Client: The target is a YugN family protein from Cohnella.

Target sequence: MLLENTGLVGVRSDLGHLDDSCDKLGFVRWQWEYRRATYDLKLHDRPSGNDYFLRMATRAIEGKLENPDAVLEIESVYIGRATFPHGMEYESKIPDAVMGIANQRMQELKKLLS

Starting binder: MNKFDLKLVDLPEPEIDEESGYYIYETHAKLVDNETGDIVMHSPVEMRVPLEDGEYDEDEIKDLILNSPDADFEFIRDFLEEYQ

The two are predicted to dock like this:
Amino acid sequence: MLLENTGLVGVRSDLGHLDDSCDKLGFVRWQWEYRRATYDLKLHDRPSGNDYFLRMATRAIEGKLENPDAVLEIESVYIGRATFPHGMEYESKIPDAVMGIANQRMQELKKLLS
Amino acid sequence: MNKFDLKLVDLPEPEIDEESGYYIYETHAKLVDNETGDIVMHSPVEMRVPLEDGEYDEDEIKDLILNSPDADFEFIRDFLEEYQ
Repeated sequence: MLLENTGLVGVRSDLGHLDDSCDKLGFVRWQWEYRRATYDLKLHDRPSGNDYFLRMATRAIEGKLENPDAVLEIESVYIGRATFPHGMEYESKIPDAVMGIANQRMQELKKLLS
Repeated sequence: MNKFDLKLVDLPEPEIDEESGYYIYETHAKLVDNETGDIVMHSPVEMRVPLEDGEYDEDEIKDLILNSPDADFEFIRDFLEEYQ
């Protein structure tokens, strides 16, 4: 599910600060190369036993990712249910508790990146 | 010779899916620039190996990543096509 109106899309940060801010909130830089990175937050739902990923796609607008001074821009934010082995599916409703935590983490991230 | 070297973070014990007849390997691949030593690409990877083939070692898994037509490996191969 694409998340709109998060306040994160279009936000820019140097790579070093983005990595530090994301790490403080439990995000992991997942798939990346010179010009792109995804950041994933795994959220566990105890009632169902399902896992969910809050994923941010970013693009380098200055420099490359081997340089902590590279500038990345958040292009999109998604949430979906984790599927075995590495997928996400978007047909399942996201539990309210999971969305609540996701929204809190995104607000905290926005403050760290301001 | 090559600009980048493919490394696996680890080679975990595969999961066995008896219903489909496959071993399932999950790991992370990275590319190292051989001139600078920098890690320049990282991707999770997943691959299926028929049970009748037996378990694959690290070199066999790397060969699958580089040569399999599976779409899950396109991130790595597209990078190599563009930058190598």

Consultant: All the structures and outcomes here are computed predictions about the binding interface, not measurements.

Client: The first design is D10→K/M41→D. Binder D10 has no steady target contact, while M41, in strand 5, rests against target E33. Characterise the effect on binding.

Consultant: Unfavourable: predicted binding suffers greatly, and no reliable pose emerges. Aspartate at 41 would put a negative charge beside target E33, a plausible cause, though K10 may contribute. The starting binder remains the template, the best design so far and the base for new substitutions.

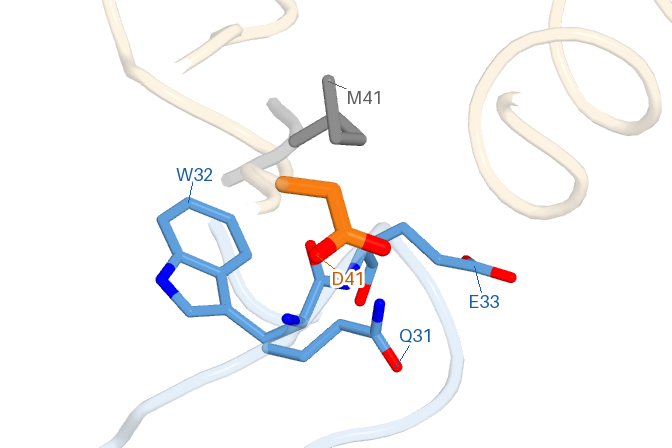
M41→D laid onto the template's pose near target Q31, W32 and E33, with the old side chain gray, the new one orange and target residues blue. Here and below, any dashes link polar atoms that lie close in one sampled model; the discussion ignores those that don't recur across predictions.

Client: Binder H28 grazes target W30. Binder H42 hydrogen-bonds to that residue's backbone, and both lies against target W32 and pairs backbones with it. After H28→D/H42→D, how well does this binder bind?

Consultant: Probably far less well, and the prediction cannot place it with confidence. Two short, charged side chains likely make poor substitutes for rings beside the target's tryptophans.

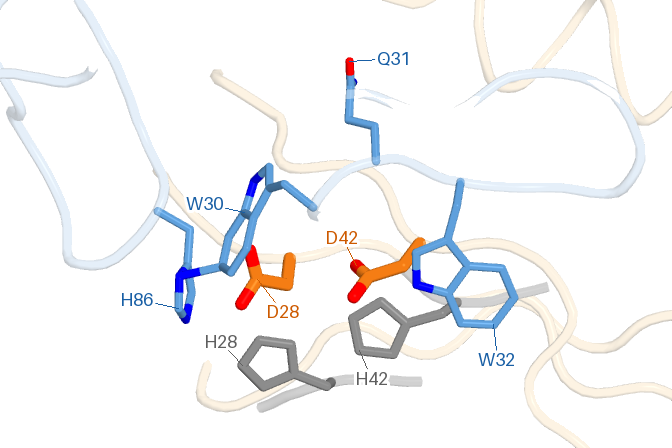
H28→D and H42→D with target W30, Q31, W32 and H86.

Client: Binder I39, in a loop, touches target W32, and binder F75, in helix 2, lies across target Q31, W32 and E33. How does I39→F/F75→Y change affinity?

Consultant: It is predicted to lower it sharply, leaving no dependable pose. A larger residue at 39 or an added hydroxyl at 75 could disturb the fit around target W32.

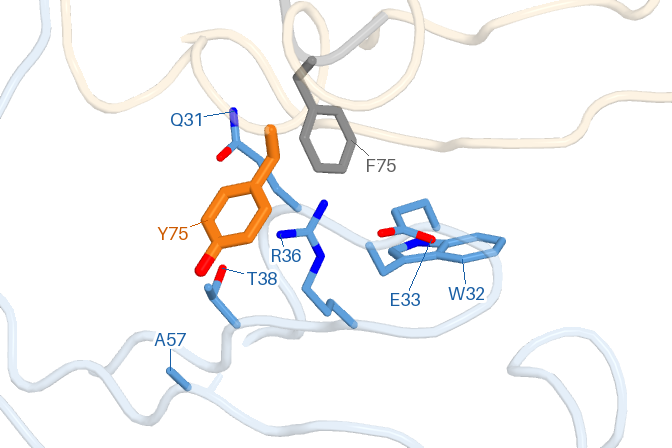
F75→Y with target Q31, W32, E33 and R36.

Client: Binder F4 only brushes target Y34, and binder H42 bonds to the backbones of target W30 and W32. Up, down, or flat: binding after F4→D/H42→D?

Consultant: Down, in the prediction. D4 has no steady contact. D42 keeps its packing and backbone pairing with target W32 but loses the bond to W30, which suggests that bond needs the histidine side chain. The pose shifts: binder S43 and D72 gain contacts with target Q31, while binder I24 and E46 let go of the target's F84–H86 loop.

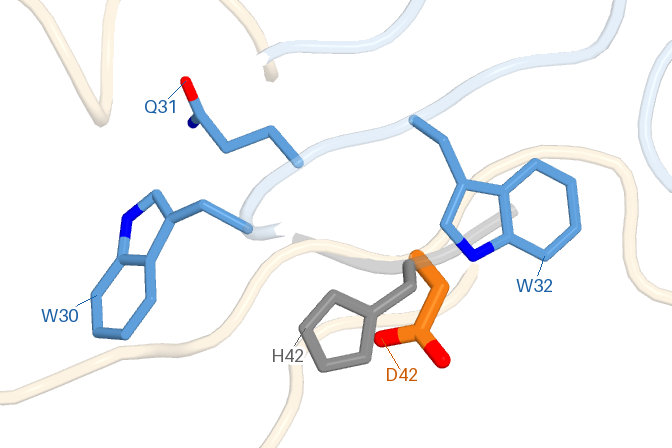
H42→D with target W30, Q31 and W32.

Client: In the binder's helix 2, F79 meets target E33 and Y34, and Y83 also leans on that tyrosine. What is the effect of F79→Q/Y83→V?

Consultant: Unfavourable: modelled binding suffers badly, with no trustworthy pose. The two rings probably give target Y34 a broad surface that a polar glutamine and a small valine cannot supply.

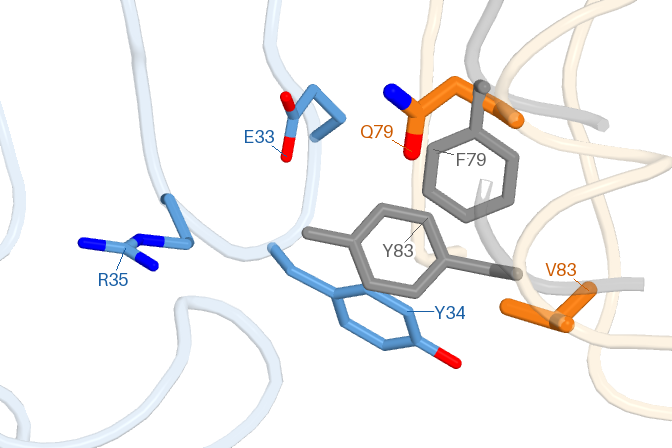
F79→Q and Y83→V laid onto the template's pose, with target E33, Y34 and R35.

Client: Binder S43 hydrogen-bonds to target Q31, and binder F75 covers target Q31 through E33. After S43→V/F75→S, how well does it bind?

Consultant: Much less well is the prediction, and its placement is uncertain. Valine has no hydroxyl for the hydrogen bond, and serine gives up the ring at 75, so target Q31 may lose two partners at once.

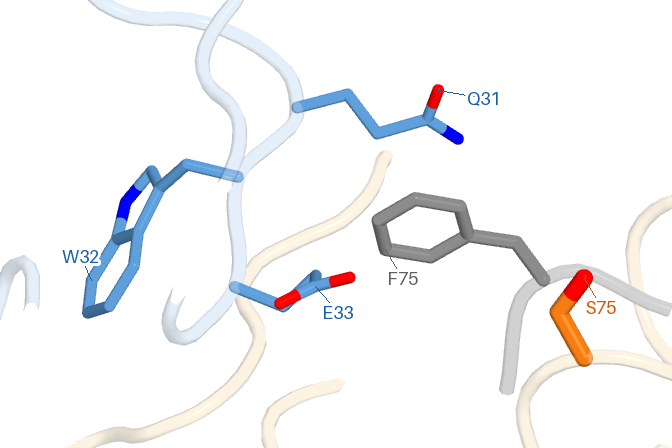
F75→S laid onto the template's pose, with target Q31, W32 and E33.

Client: Binder E15 just reaches target F84, and binder V40 sits against target Y34. How does E15→W/V40→I change affinity?

Consultant: Predicted affinity falls steeply, and no clear pose remains. Isoleucine adds only one carbon, so perhaps space beside target Y34 is tight, or the bulky tryptophan is disruptive. The contacts don't settle which.

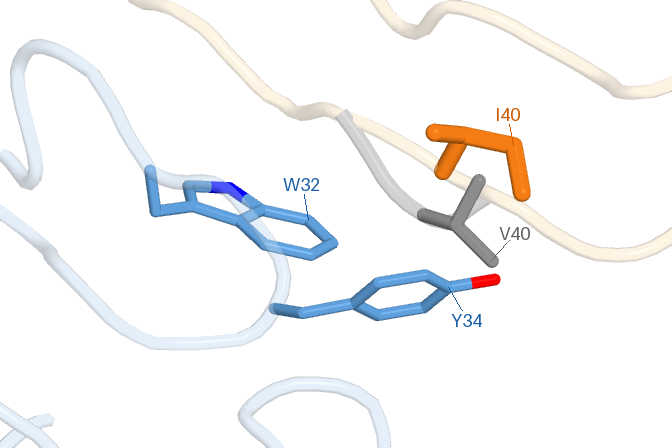
V40→I with target W32 and Y34.

Client: H28→R/M41→F replaces the binder's histidine that lightly touches target W30 and its methionine against target E33. Up, down, or flat?

Consultant: Far down, by prediction, with no settled pose. A rigid ring may not fit where flexible methionine lies along the glutamate, although the long, charged arginine could also be responsible.

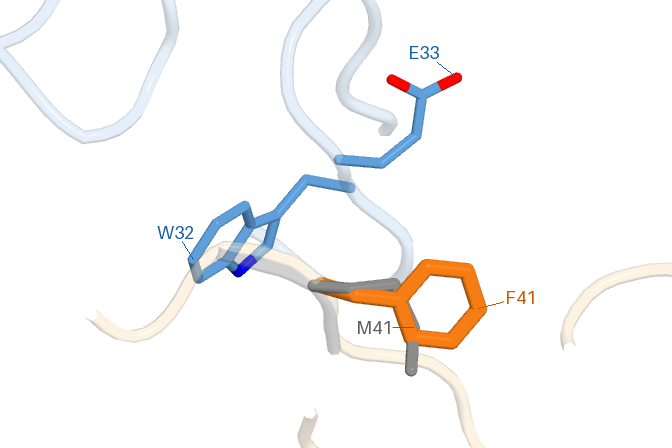
M41→F with target W32 and E33.

Client: Binder F75 and F79 together span target Q31 through Y34, and both touch target E33. Characterise the effect of F75→L/F79→E.

Consultant: Strongly unfavourable for predicted binding, and the binder cannot be reliably positioned. Leucine offers less flat surface than phenylalanine, and glutamate at 79 would bring a like charge toward target E33. Either could loosen the helix's hold.

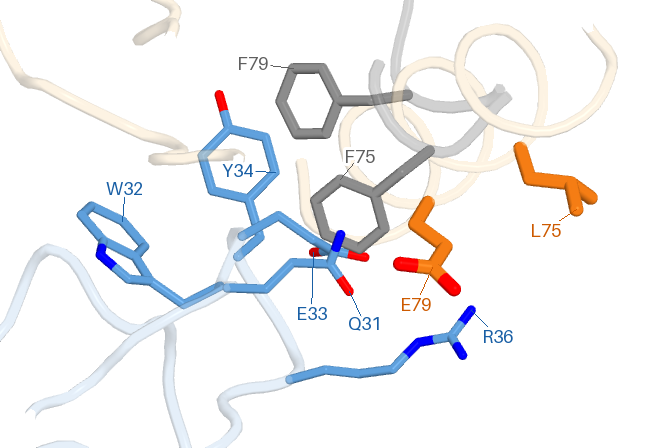
F75→L and F79→E laid onto the template's pose, with target Q31, W32, E33 and Y34.

Client: Binder E26, in a loop, contacts target H86, and binder V40 contacts target Y34. After E26→W/V40→Y, how well does it bind?

Consultant: It is expected to bind far less well, and no convincing pose appears. Both larger residues at 40 occur in poorly ranked designs, which is consistent with limited room, but tryptophan might equally crowd target H86.

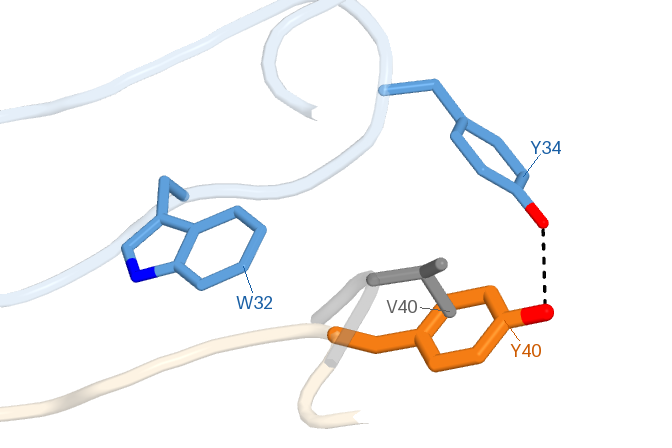
V40→Y with target W32 and Y34.

Client: Binder F4 skims target Y34 from strand 1, and binder E26 rests on target H86. How does F4→I/E26→D change affinity?

Consultant: It lowers computed affinity greatly and leaves the pose in doubt. The contacts don't explain so large a fall from modest changes. Losing the ring at 4 or drawing the charge at 26 closer to the backbone might matter.

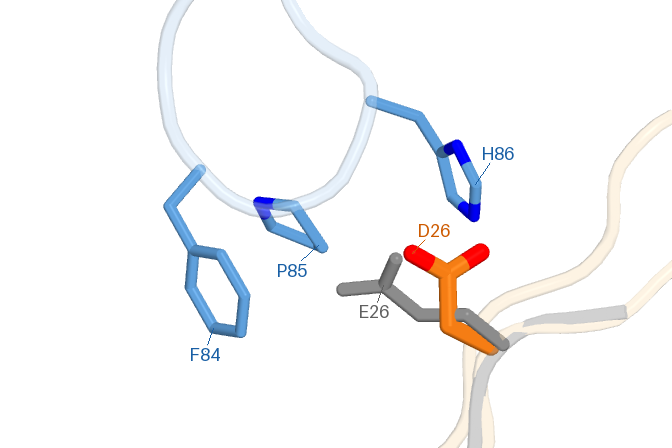
E26→D laid onto the template's pose, with target F84, P85 and H86.

Client: Binder H42 and F75 both lie against target W32, and the histidine also bonds to the backbone of target W30. Up, down, or flat after H42→F/F75→L?

Consultant: Sharply down in the prediction, with no firm placement. Phenylalanine keeps a ring at 42 but cannot make a side-chain hydrogen bond, while leucine removes the ring at 75. Either loss could account for it.

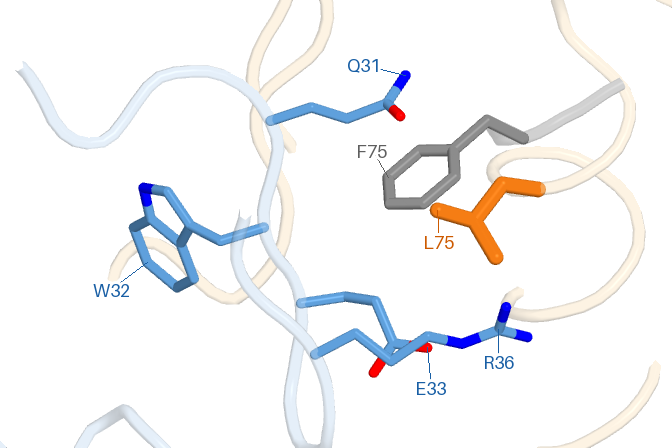
F75→L laid onto the template's pose, with target Q31, W32, E33 and R36.

Client: Binder F4 has only a glancing contact with target Y34, while binder P44, in strand 5, sits on target W30 and Q31. What is the effect of F4→V/P44→V?

Consultant: Unfavourable: predicted binding suffers. V4 makes no lasting contact. V44 still touches target W30 and now pairs backbones with it, plausibly because valine has the amide hydrogen that proline lacks. But the binder moves: its I24 leaves target F84, and its E46 trades target P85 and H86 for W30. Binder Y22 picks up target F84 and binder S43 settles against target Q31, yet these gains apparently do not make up for the losses.

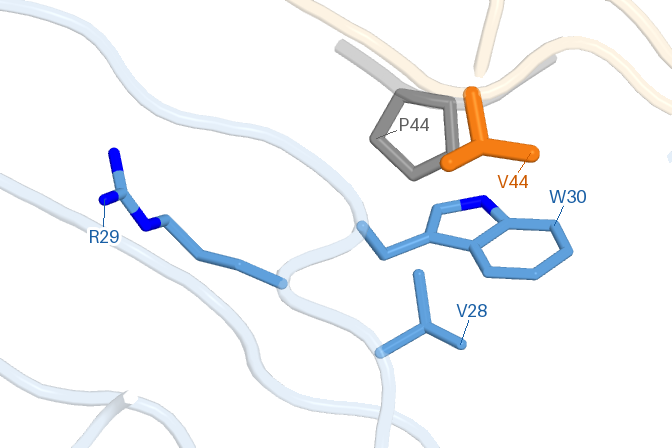
P44→V with target V28, R29 and W30, the template laid onto the new pose.

Client: E26→K/F75→Y alters one binder residue against target H86 and another over target Q31, W32 and E33. How well does it bind afterwards?

Consultant: Far less well, according to the prediction, which finds no secure pose. Both designs with tyrosine at 75 fare badly, hinting that its hydroxyl is hard to accommodate, though the charge reversal at 26 could contribute here.

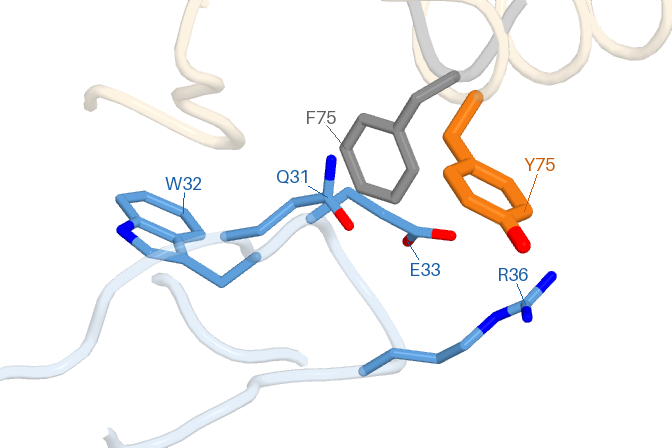
F75→Y laid onto the template's pose, with target Q31, W32, E33 and R36.

Client: Binder F4 hardly reaches target Y34, and binder E46, in a loop, lies against target P85 and H86. How does F4→Y/E46→H change affinity?

Consultant: It raises predicted affinity, and this design becomes the template. Y4 now rests against target Y34 and hydrogen-bonds to it. H46 keeps the packing with target P85 and H86 and adds a hydrogen bond to the latter, while binder P44 loses touch with target Q31. The gain likely comes from adding polar contacts at two separate parts of the site, though neither substitution can be credited alone.

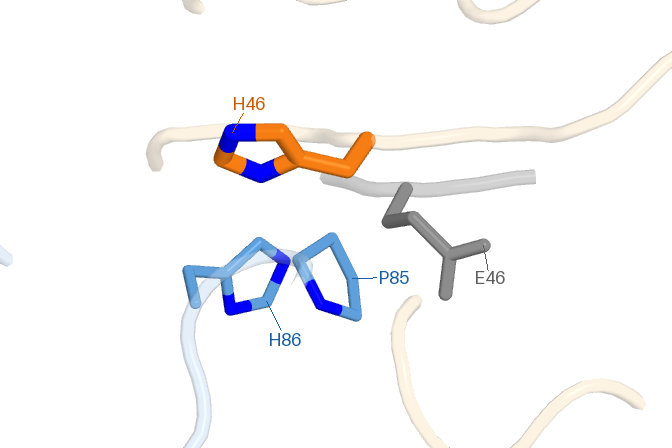
E46→H with target P85 and H86.

Client: On that template, binder R48, in strand 6, grazes target F84, and binder F75 still covers target Q31 through E33. Up, down, or flat after R48→L/F75→M?

Consultant: Predicted binding goes far down, and the pose is unreliable. Methionine is hydrophobic but flexible, so position 75 may need the shape of a flat ring too. Removing the arginine could also play a part. The template stays as it is.

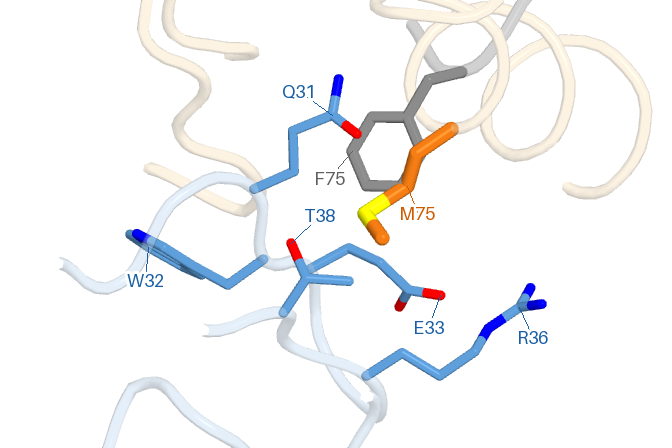
F75→M with target Q31, W32, E33 and R36.

Client: In the template, binder E26 now only brushes target F84, and binder S43 hydrogen-bonds to target Q31. Characterise the effect of E26→A/S43→T.

Consultant: Favourable: modelled binding improves, and both substitutions join the template. A26 tucks against target P85. T43 keeps the hydrogen bond to target Q31 and also packs against it. Binder E15, H28 and P44 gain contacts with target F84, W30 and H86 respectively, while binder H46 loses its packing on H86. A small, uncharged alanine may let the target's loop come closer, and threonine adds a methyl group without giving up the hydroxyl. Their shares cannot be separated.

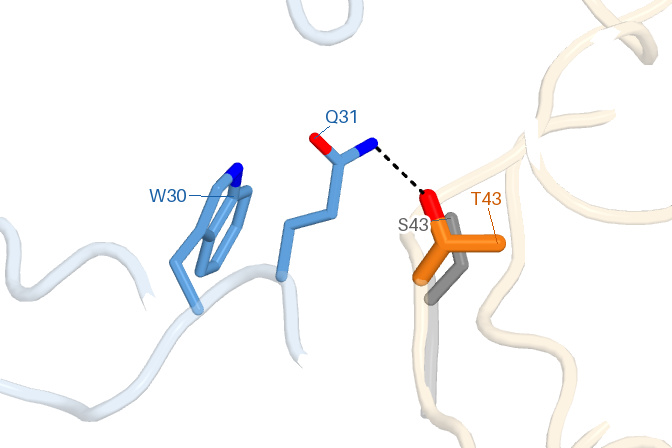
S43→T with target W30 and Q31.

Client: Binder E15, in strand 2, now lies against target F84, and binder T27, in a loop, just touches target H86. After E15→N/T27→P, how well does it bind?

Consultant: Probably better than before, by prediction, so this becomes the template. N15 still meets target F84, and P27 still only grazes target H86. The new contacts are elsewhere: binder A26 rests on target H86 and makes a backbone hydrogen bond to it, and binder H42 packs against target W30. Proline may hold the loop in a helpful shape, though removing the charge beside target F84 could matter too.

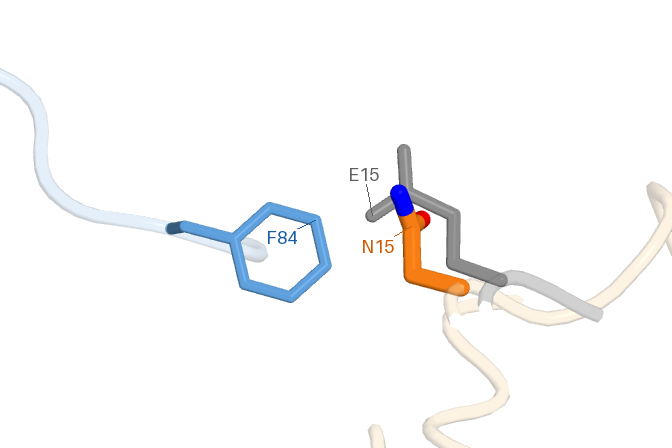
E15→N with target F84.

Client: Which design is best overall?

Consultant: That last one, which carries F4→Y/E15→N/E26→A/T27→P/S43→T/E46→H. It is predicted to bind far better than the starting binder, and its interface is modelled with confidence.

Final binder: MNKYDLKLVDLPEPNIDEESGYYIYAPHAKLVDNETGDIVMHTPVHMRVPLEDGEYDEDEIKDLILNSPDADFEFIRDFLEEYQ

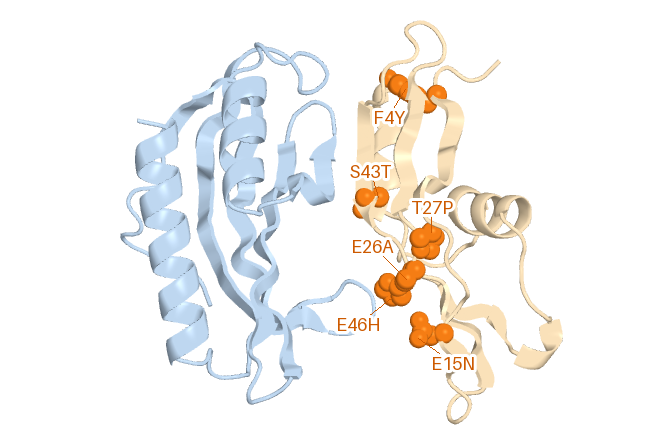
The whole final complex, with the target pale blue, the binder pale orange and the side chains that differ from the start as orange spheres.

Client: What does this target want from a binder?

Consultant: The predictions favor a binder strand running along target W30 through Y34. Histidine at binder position 42 bonds to the target's backbone, threonine at 43 offers target Q31 both a hydroxyl and packing surface, and binder I39, V40, M41 and P44 supply nonpolar contacts. They also favor rings in helix 2: binder F75 over target Q31, W32, E33 and R36, and binder F79 and Y83 at target Y34, which a tyrosine at binder position 4 can also hydrogen-bond.

The target's F84–H86 loop is the second anchor. There the best design uses a neutral asparagine at 15, isoleucine at 24, a small alanine at 26 followed by proline, and histidine at 46.

The predictions count against replacing binder F75, even with similar residues, against acidic side chains at 41, 42 or 79, against added bulk at 39 through 41, and against poses that pull binder positions 24 and 46 off the target's loop. Since every design changes two residues, each of these preferences is an inference from paired substitutions.